Changing a minibinder against a Pleocyemata C-type lectin domain-containing protein

The target is a C-type lectin domain-containing protein from Pleocyemata.

Target sequence: MGSNTVLASVKSPDIHRDIYEYIIAYGLGGSFWLGASDVAVEGDWHWMDGSRVARGTPYWAIHSSFTGWIQEPDGGAEENCLALDSSMKYYFNDLSCSLLHHAVCEERL

Starting binder sequence: QPPPRRRLALKVPASELEAALARKGKKLADVEPTIKKKDDPEALDKILSLGPRARAQDVEDVAAIPLGRDVQ

Computed backbone of the complex, before any changes:
């Protein structure tokens, strides 16, 4: 019986940390796509199973700007895909879907 | 009721995994990744249905590195 492989949903901090630790342990680098988008409603992020991506800490990146602190997602209509962003310590960030990155995948059992 | 269990894996270009392992004195055989050839029809799996393209999916072999346990 075949199985479907899709981009992964990351819905617990423990899974998030496990993925991070594997990336670091293998010395891989580069950002990793996850299975979420906001193409249906801008700013409203959903996993492939339709559930909402939790906002805020501990998942989404926080970084400084010239006007203060910003927590992702803050991209516009052109950043509709979700990644573990290597430039933000593999926290969640919204990025352009046209970028080429690695992937975290899941196979449902 | 618990959600269905899932098997997670990192997918990276096979050449990148090999280079990373070599920096640690290891080889691909030491970690048993699954390698999908670039011309394998299954390499065009459902990742593309979400819009983004995995970095190496179209141009070179892809290594899948399982996290080693099933998760919820």
């Amino acid at each position: 019986m075949g199985s479907n492989t899709v981009l992964a949903s990351v819905k617990s901090p423990d899974i998030h940390r496990d993925i991070y630790e594997y990336i670091i342990a293998y010395g891989l680098g580069g950002s990793f796509w996850l299975g979420a988008s906001d193409v249906a409603v801008e700013g409203d992020w959903h996993w492939m199973d339709g559930s909402r991506v939790a906002r805020g800490t501990p998942y989404w990146a926080i970084h400084s700007s010239f006007t203060g602190w910003i927590q992702e997602p803050d991209g516009g209509a052109e950043e509709n895909c979700l990644a573990l962003d290597s430039s933000m310590k593999y926290y969640f960030n919204d990025l352009s879907c046209s970028l080429l990155h690695h992937a975290v995948c899941e196979e449902r059992l | 009721q618990p959600p269905p269990r899932r098997r997670l894996a990192l997918k990276v270009p096979a050449s990148e995994l090999e280079a990373a392992l070599a920096r640690k004195g290891k080889k691909l055989a030491d970690v048993e990744p699954t390698i999908k050839k670039k011309d394998d029809p299954e390499a065009l799996d459902k990742i593309l249905s979400l819009g983004p393209r995995a970095r190496a999916q179209d141009v070179e072999d892809v290594a899948a590195i399982p996290l080693g346990r099933d998760v919820q």

All structures and effects on binding here are computed predictions, not measurements.

Trial 1 is K11F+D58P. Binder K11 makes a backbone hydrogen bond with target A103 and leans on C105; D58 has no lasting contact. The bottom line: predicted binding is essentially unaffected, so the starting design remains the incumbent. F11 adds packing on target A103, but binder R53 and R55 each lose a hydrogen bond, perhaps cancelling the gain.

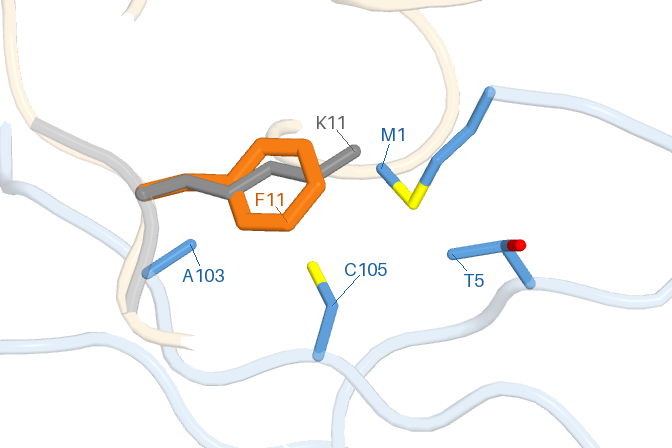
K11F near target M1, T5, A103 and C105, with the old side chain gray, the new one orange and target residues blue. In every panel, a dashed line is a polar contact in that particular model; only those that persist from model to model count as bonds in the text.

Trial 2 is A9Y+G68P. Binder A9 pairs its backbone with target C105, and loop residue G68 grazes target Y22. Predicted binding gets better, and this becomes the incumbent. Y9 keeps the strand pairing and adds a hydrogen bond to target E107, while P68 settles against target Y22. Either the tyrosine's reach or a stiffer, better packed loop could be responsible.

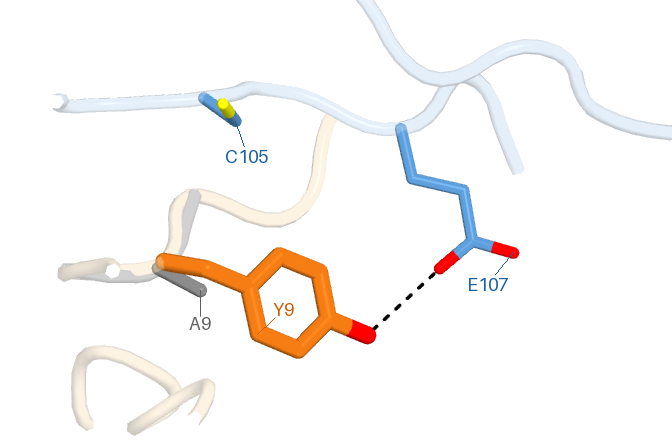
A9Y with target C105 and E107.

Trial 3 is K11S+E16F. Binder K11 still lies on target C105, and E16, in the first helix, hydrogen-bonds to target H102. The pair weakens predicted binding and is dropped. Serine no longer packs on target C105, and F16 trades its hydrogen bond for packing on target L28 and H102. Either loss might matter.

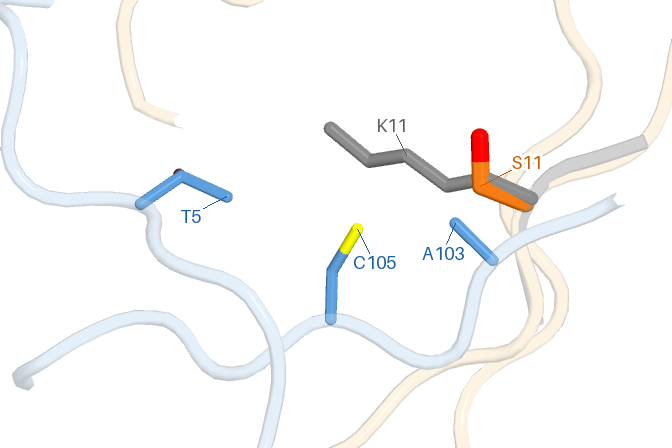
K11S with target T5, A103 and C105.

Trial 4 is Y9L+A20W. Binder Y9 holds target C105 and E107, while A20 only brushes target Y26, G27 and L28. With these changes, predicted affinity slips, and the incumbent stays. Leucine touches target E107 but cannot hydrogen-bond to its carboxylate. W20 reaches target A25 and Y26, but binder L21 and K24 come off that tyrosine, suggesting that the indole crowds its neighbors.

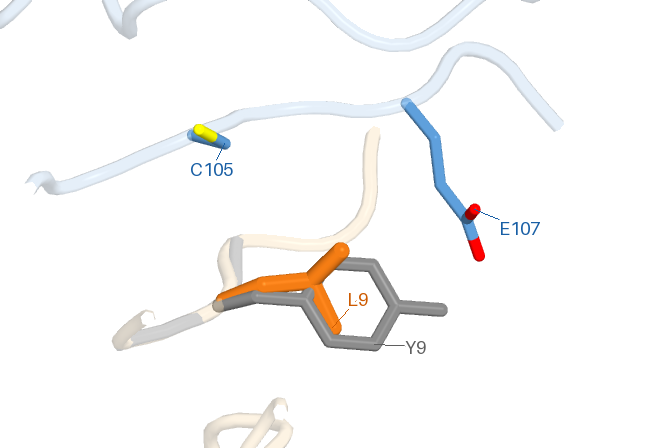
Y9L beside target C105 and E107.

Trial 5 is K11L+A54F. Binder K11 contacts target A103 and C105, and loop residue A54 skims target H101. The bottom line is improved predicted binding, and a new incumbent. L11 packs on target M1, A103 and C105, and F54 covers target H102 and A103. The two probably form a hydrophobic patch around that alanine, though their contributions cannot be separated.

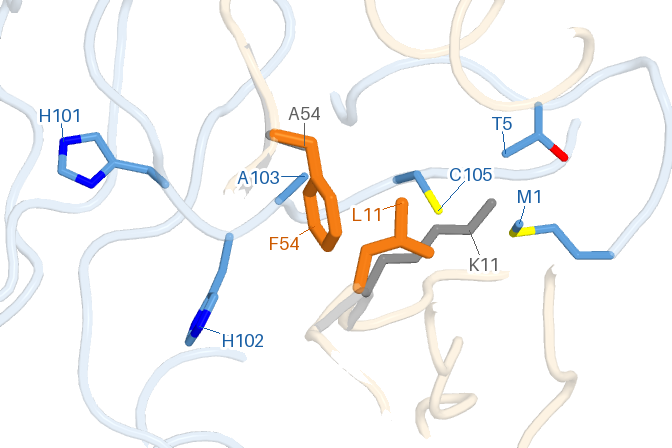
K11L and A54F with target M1, T5, H101, H102, A103 and C105.

Trial 6 is R7E+R53L+R55K. Binder R7 pairs with the backbone of target E107 and packs on L109. Binder R53 hydrogen-bonds to target W33, C97 and H101, and R55 to target H101 and H102. Modelled binding gets worse, so none is kept. E7 puts a negative charge beside target E107, L53 merely packs on target C81 and C97, and K55 hardly reaches the target. Repulsion and a loosened loop are both plausible causes.

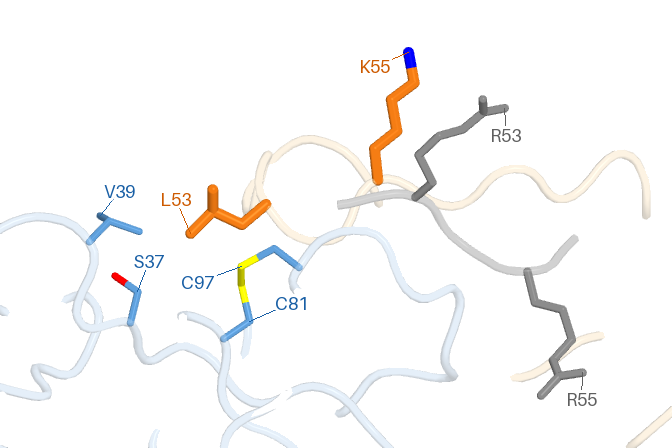
R53L and R55K with target S37, V39, C81 and C97, the old binder laid onto the new pose.

Trial 7 is K26L+K36L+D45S, at binder positions in a loop, the second strand and the second helix, none in steady contact with the target. The set improves predicted binding and becomes the incumbent. L26 just grazes target A25 and Y26, L36 grazes target M1, and S45 stays clear. Binder K46 gains a hydrogen bond to target M1, but other contacts disappear, so the interface offers no clear explanation.

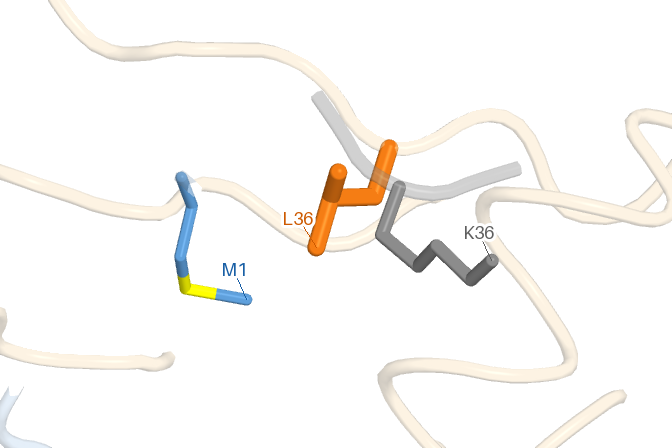
K36L near target M1.

Trial 8 is L8F+L10I+A64Y. Binder L8 packs on target I19 and E106, L10 sits among target Y22, I23, F32 and V104, and A64 brushes target M1. Here computed affinity slips, and the incumbent stands. F8 exchanges target I19 for A8 and I15, I10 keeps only target Y22 and F32, and Y64 reaches target M1 and T5. Binder Y9 and L11 both lose target M1, so the strand may be seated less well, though no single change can be blamed.

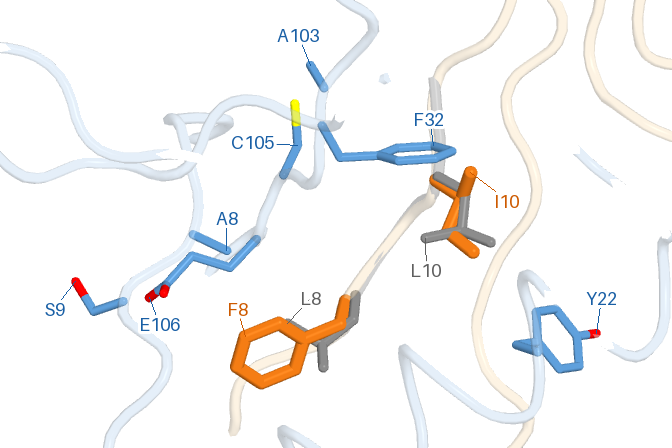
L10I and L8F with target A8, S9, Y22, F32, A103, C105 and E106.

Trial 9 is P33V+P66R; neither binder proline has a lasting target contact. The bottom line is that predicted binding is about the same, leaving the incumbent in place. V33 stays away and R66 only skims target Y22, which probably leaves little to gain or lose.

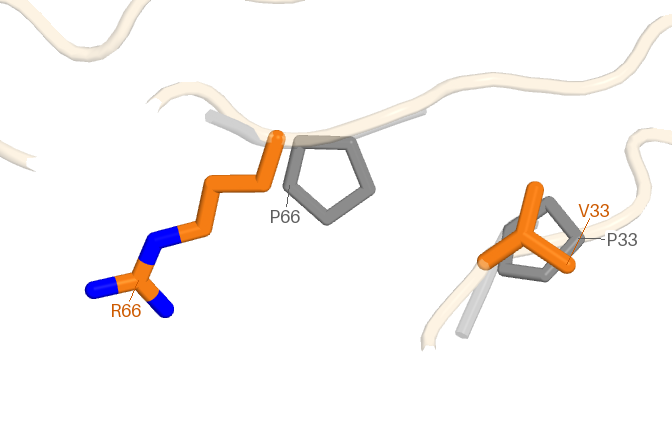
P66R and P33V, with no target residue close enough to draw.

Trial 10 is V31A+L48F+V71D. Binder V31 rests on target Y26 and V71 on target I15, while L48 has no steady contact. Predicted binding gets worse, and the changes are discarded. A31 still touches target Y26 and F48 gains nothing. D71 leaves target I15 and binder D70 leaves target L109, so a charge at this hydrophobic contact may release the tail.

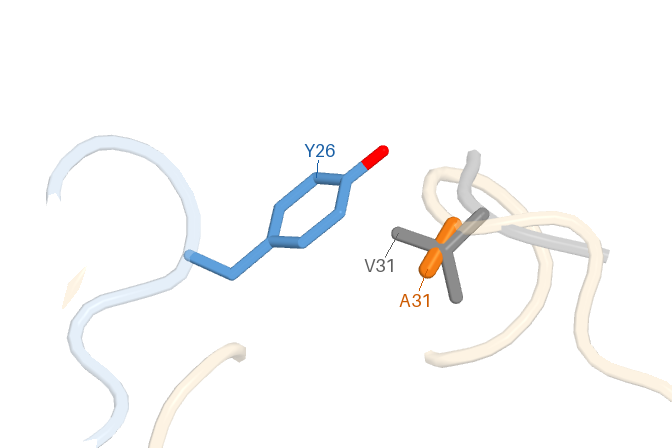
V31A with target Y26.

Trial 11 is Y9L+L21Q. Binder Y9 touches target M1, C105 and E107, and L21 packs on target Y26. The combination weakens modelled binding and is set aside. L9 again lacks the hydrogen bond to target E107. Q21 leaves target Y26, as do binder K24 and V31, suggesting that the ring prefers a nonpolar neighbor here. Y9L has now accompanied two predicted losses, but never alone.

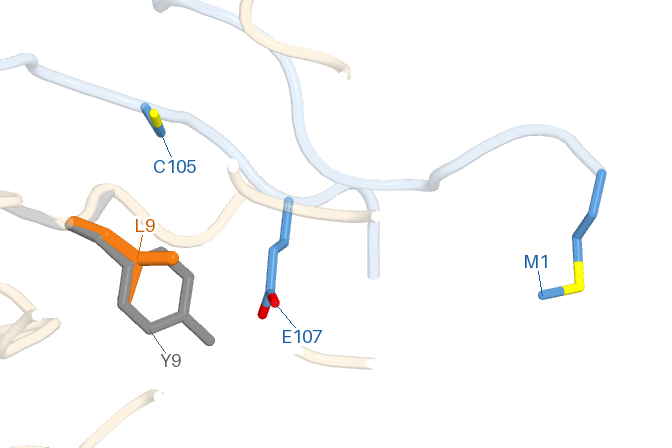
Y9L with target M1, C105 and E107.

Trial 12 is L10M+K46E+F54Y. Binder L10 occupies its hydrophobic pocket, K46 hydrogen-bonds to the backbone of target M1, and F54 covers target H102 and A103. With these made, predicted affinity slips, so the incumbent holds. M10 trades target I23 and V104 for Y26 and L28, E46 only packs on target M1, and Y54 keeps the same contacts. The altered pocket fit or the lost hydrogen bond could contribute.

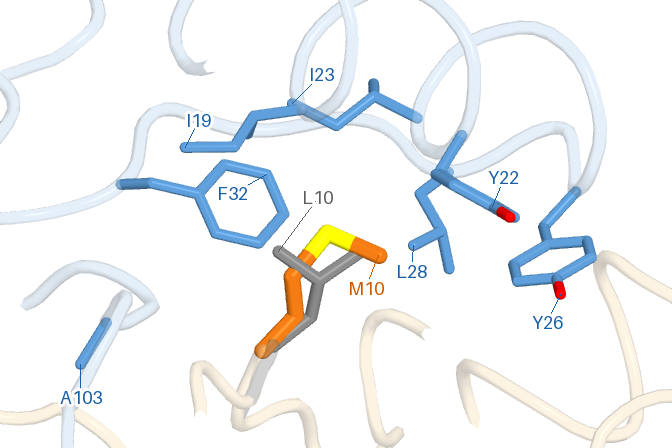
L10M with target I19, Y22, I23, Y26, L28, F32 and A103.

Trial 13 is L67Y+P68D. Binder L67 packs on target I19 and Y22, and P68 on that same tyrosine. The bottom line is poorer predicted binding, and neither is kept. Y67 hydrogen-bonds to target D18 and D68 to target Y22, but the packing on target I19 goes, and binder L10 loses target Y22. Exposed hydrogen bonds are probably poor payment for that nonpolar cover.

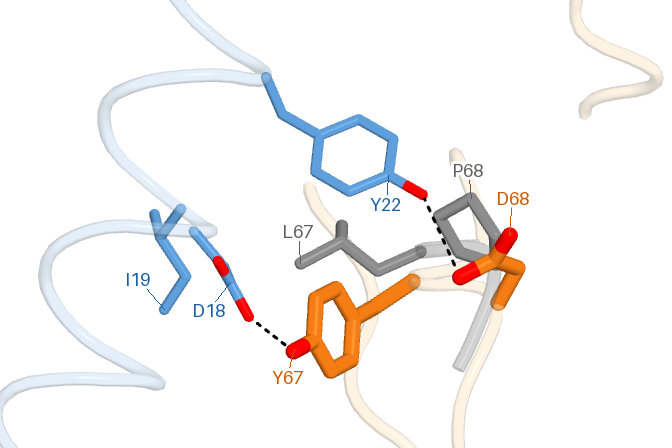
L67Y and P68D with target D18, I19 and Y22.

Trial 14 is Y9G+L11K+L67I. Binder Y9 and L11 together cover target M1, A103, C105 and E107, and L67 lies on target I19 and Y22. Computed binding gets worse, and the incumbent remains. I67 preserves its contacts, but G9 offers only backbone and K11 packs only on target C105. The strand still pairs, so the likely cost is lost side-chain contact, along with glycine's flexibility.

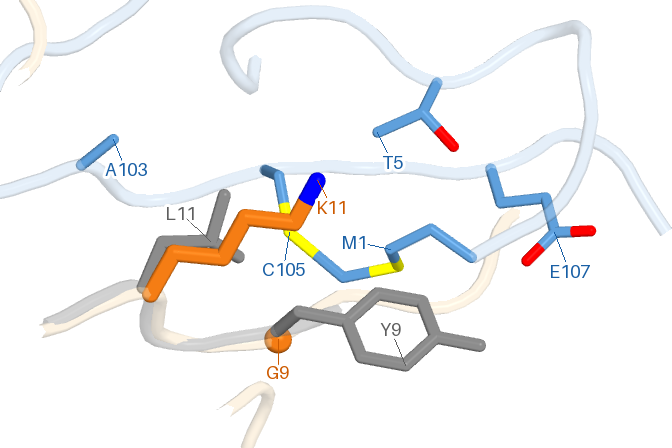
L11K and Y9G with target M1, T5, A103, C105 and E107.

Trial 15 is P41R+A43K+V59Y, two positions in the binder's second helix and one in a loop, none steadily touching the target. These improve predicted binding, giving a new incumbent. K43 takes over from binder K46 in hydrogen-bonding to the backbone of target M1, while R41 and Y59 remain out of contact. Binder L36 now packs on target M1 and I47 on target T5. The helix may sit better, but the contacts explain this only partly.

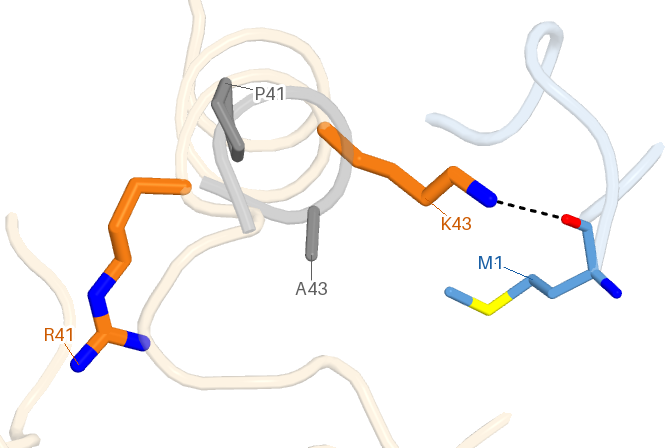
A43K and P41R with target M1, the old binder laid onto the new pose.

Trial 16 is L10I+I65L. Binder L10 contacts target Y22, I23, F32 and V104, and I65, in the third strand, touches target Y26. With this pair, predicted affinity is roughly preserved, and the incumbent stays. I10 gives up target I23 and V104 but gains L28, and L65 adds target Y22. Isoleucine thus seems tolerable at position 10, at least in this company, which cautions against blaming it for trial 8.

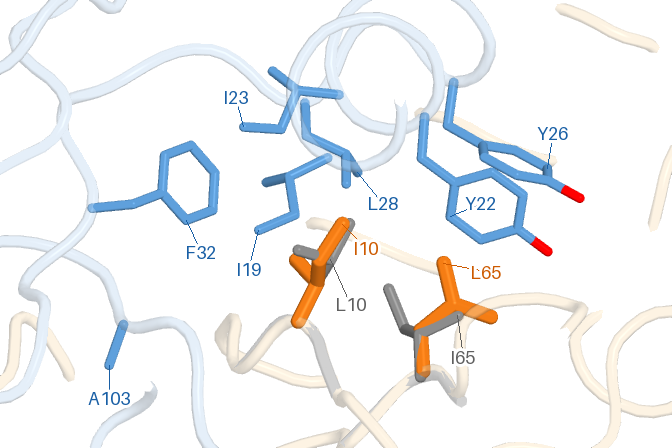
L10I and I65L with target I19, Y22, I23, Y26, L28, F32 and A103.

The best design is the incumbent from trial 15, carrying A9Y+K11L+K26L+K36L+P41R+A43K+D45S+A54F+V59Y+G68P. It is predicted to bind far better than the start, and its interface is modelled with confidence.

Final binder sequence: QPPPRRRLYLLVPASELEAALARKGLKLADVEPTILKKDDREKLSKILSLGPRFRAQDYEDVAAIPLPRDVQ

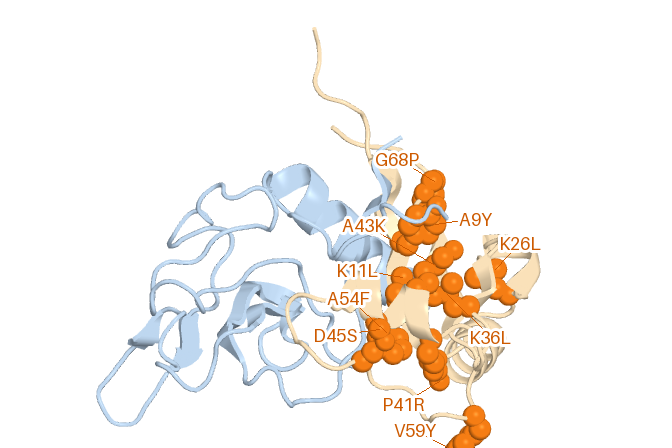
The whole final complex, with the target pale blue, the binder pale orange and side chains that differ from the start as orange spheres.

The predictions favor a binder whose first strand pairs with target A103, C105 and E107. Along that strand they favor arginine at 6 for a salt bridge with target E106, tyrosine at 9 to hydrogen-bond with target E107, a branched aliphatic residue such as leucine at 10 against target F32, and leucine at 11. In the loop over target H101 to A103, they favor phenylalanine at binder position 54 between arginines at 53 and 55.

Around the target's I15 to Y26 stretch, the preference is mostly for nonpolar cover: binder L21, V31 and I65 on target Y26, binder L67 and P68 on target Y22, and binder V71 on target I15, with binder R69 pairing with target D18. Binder L36 and K43 against target M1 also belong to the favored design, though their role is less clear.

The predictions discourage an acid at binder position 7, small side chains at 9 or 11, tryptophan at 20, and polar replacements at 21, 67, 68 or 71. Every change came with others, so these preferences are inferences from combinations.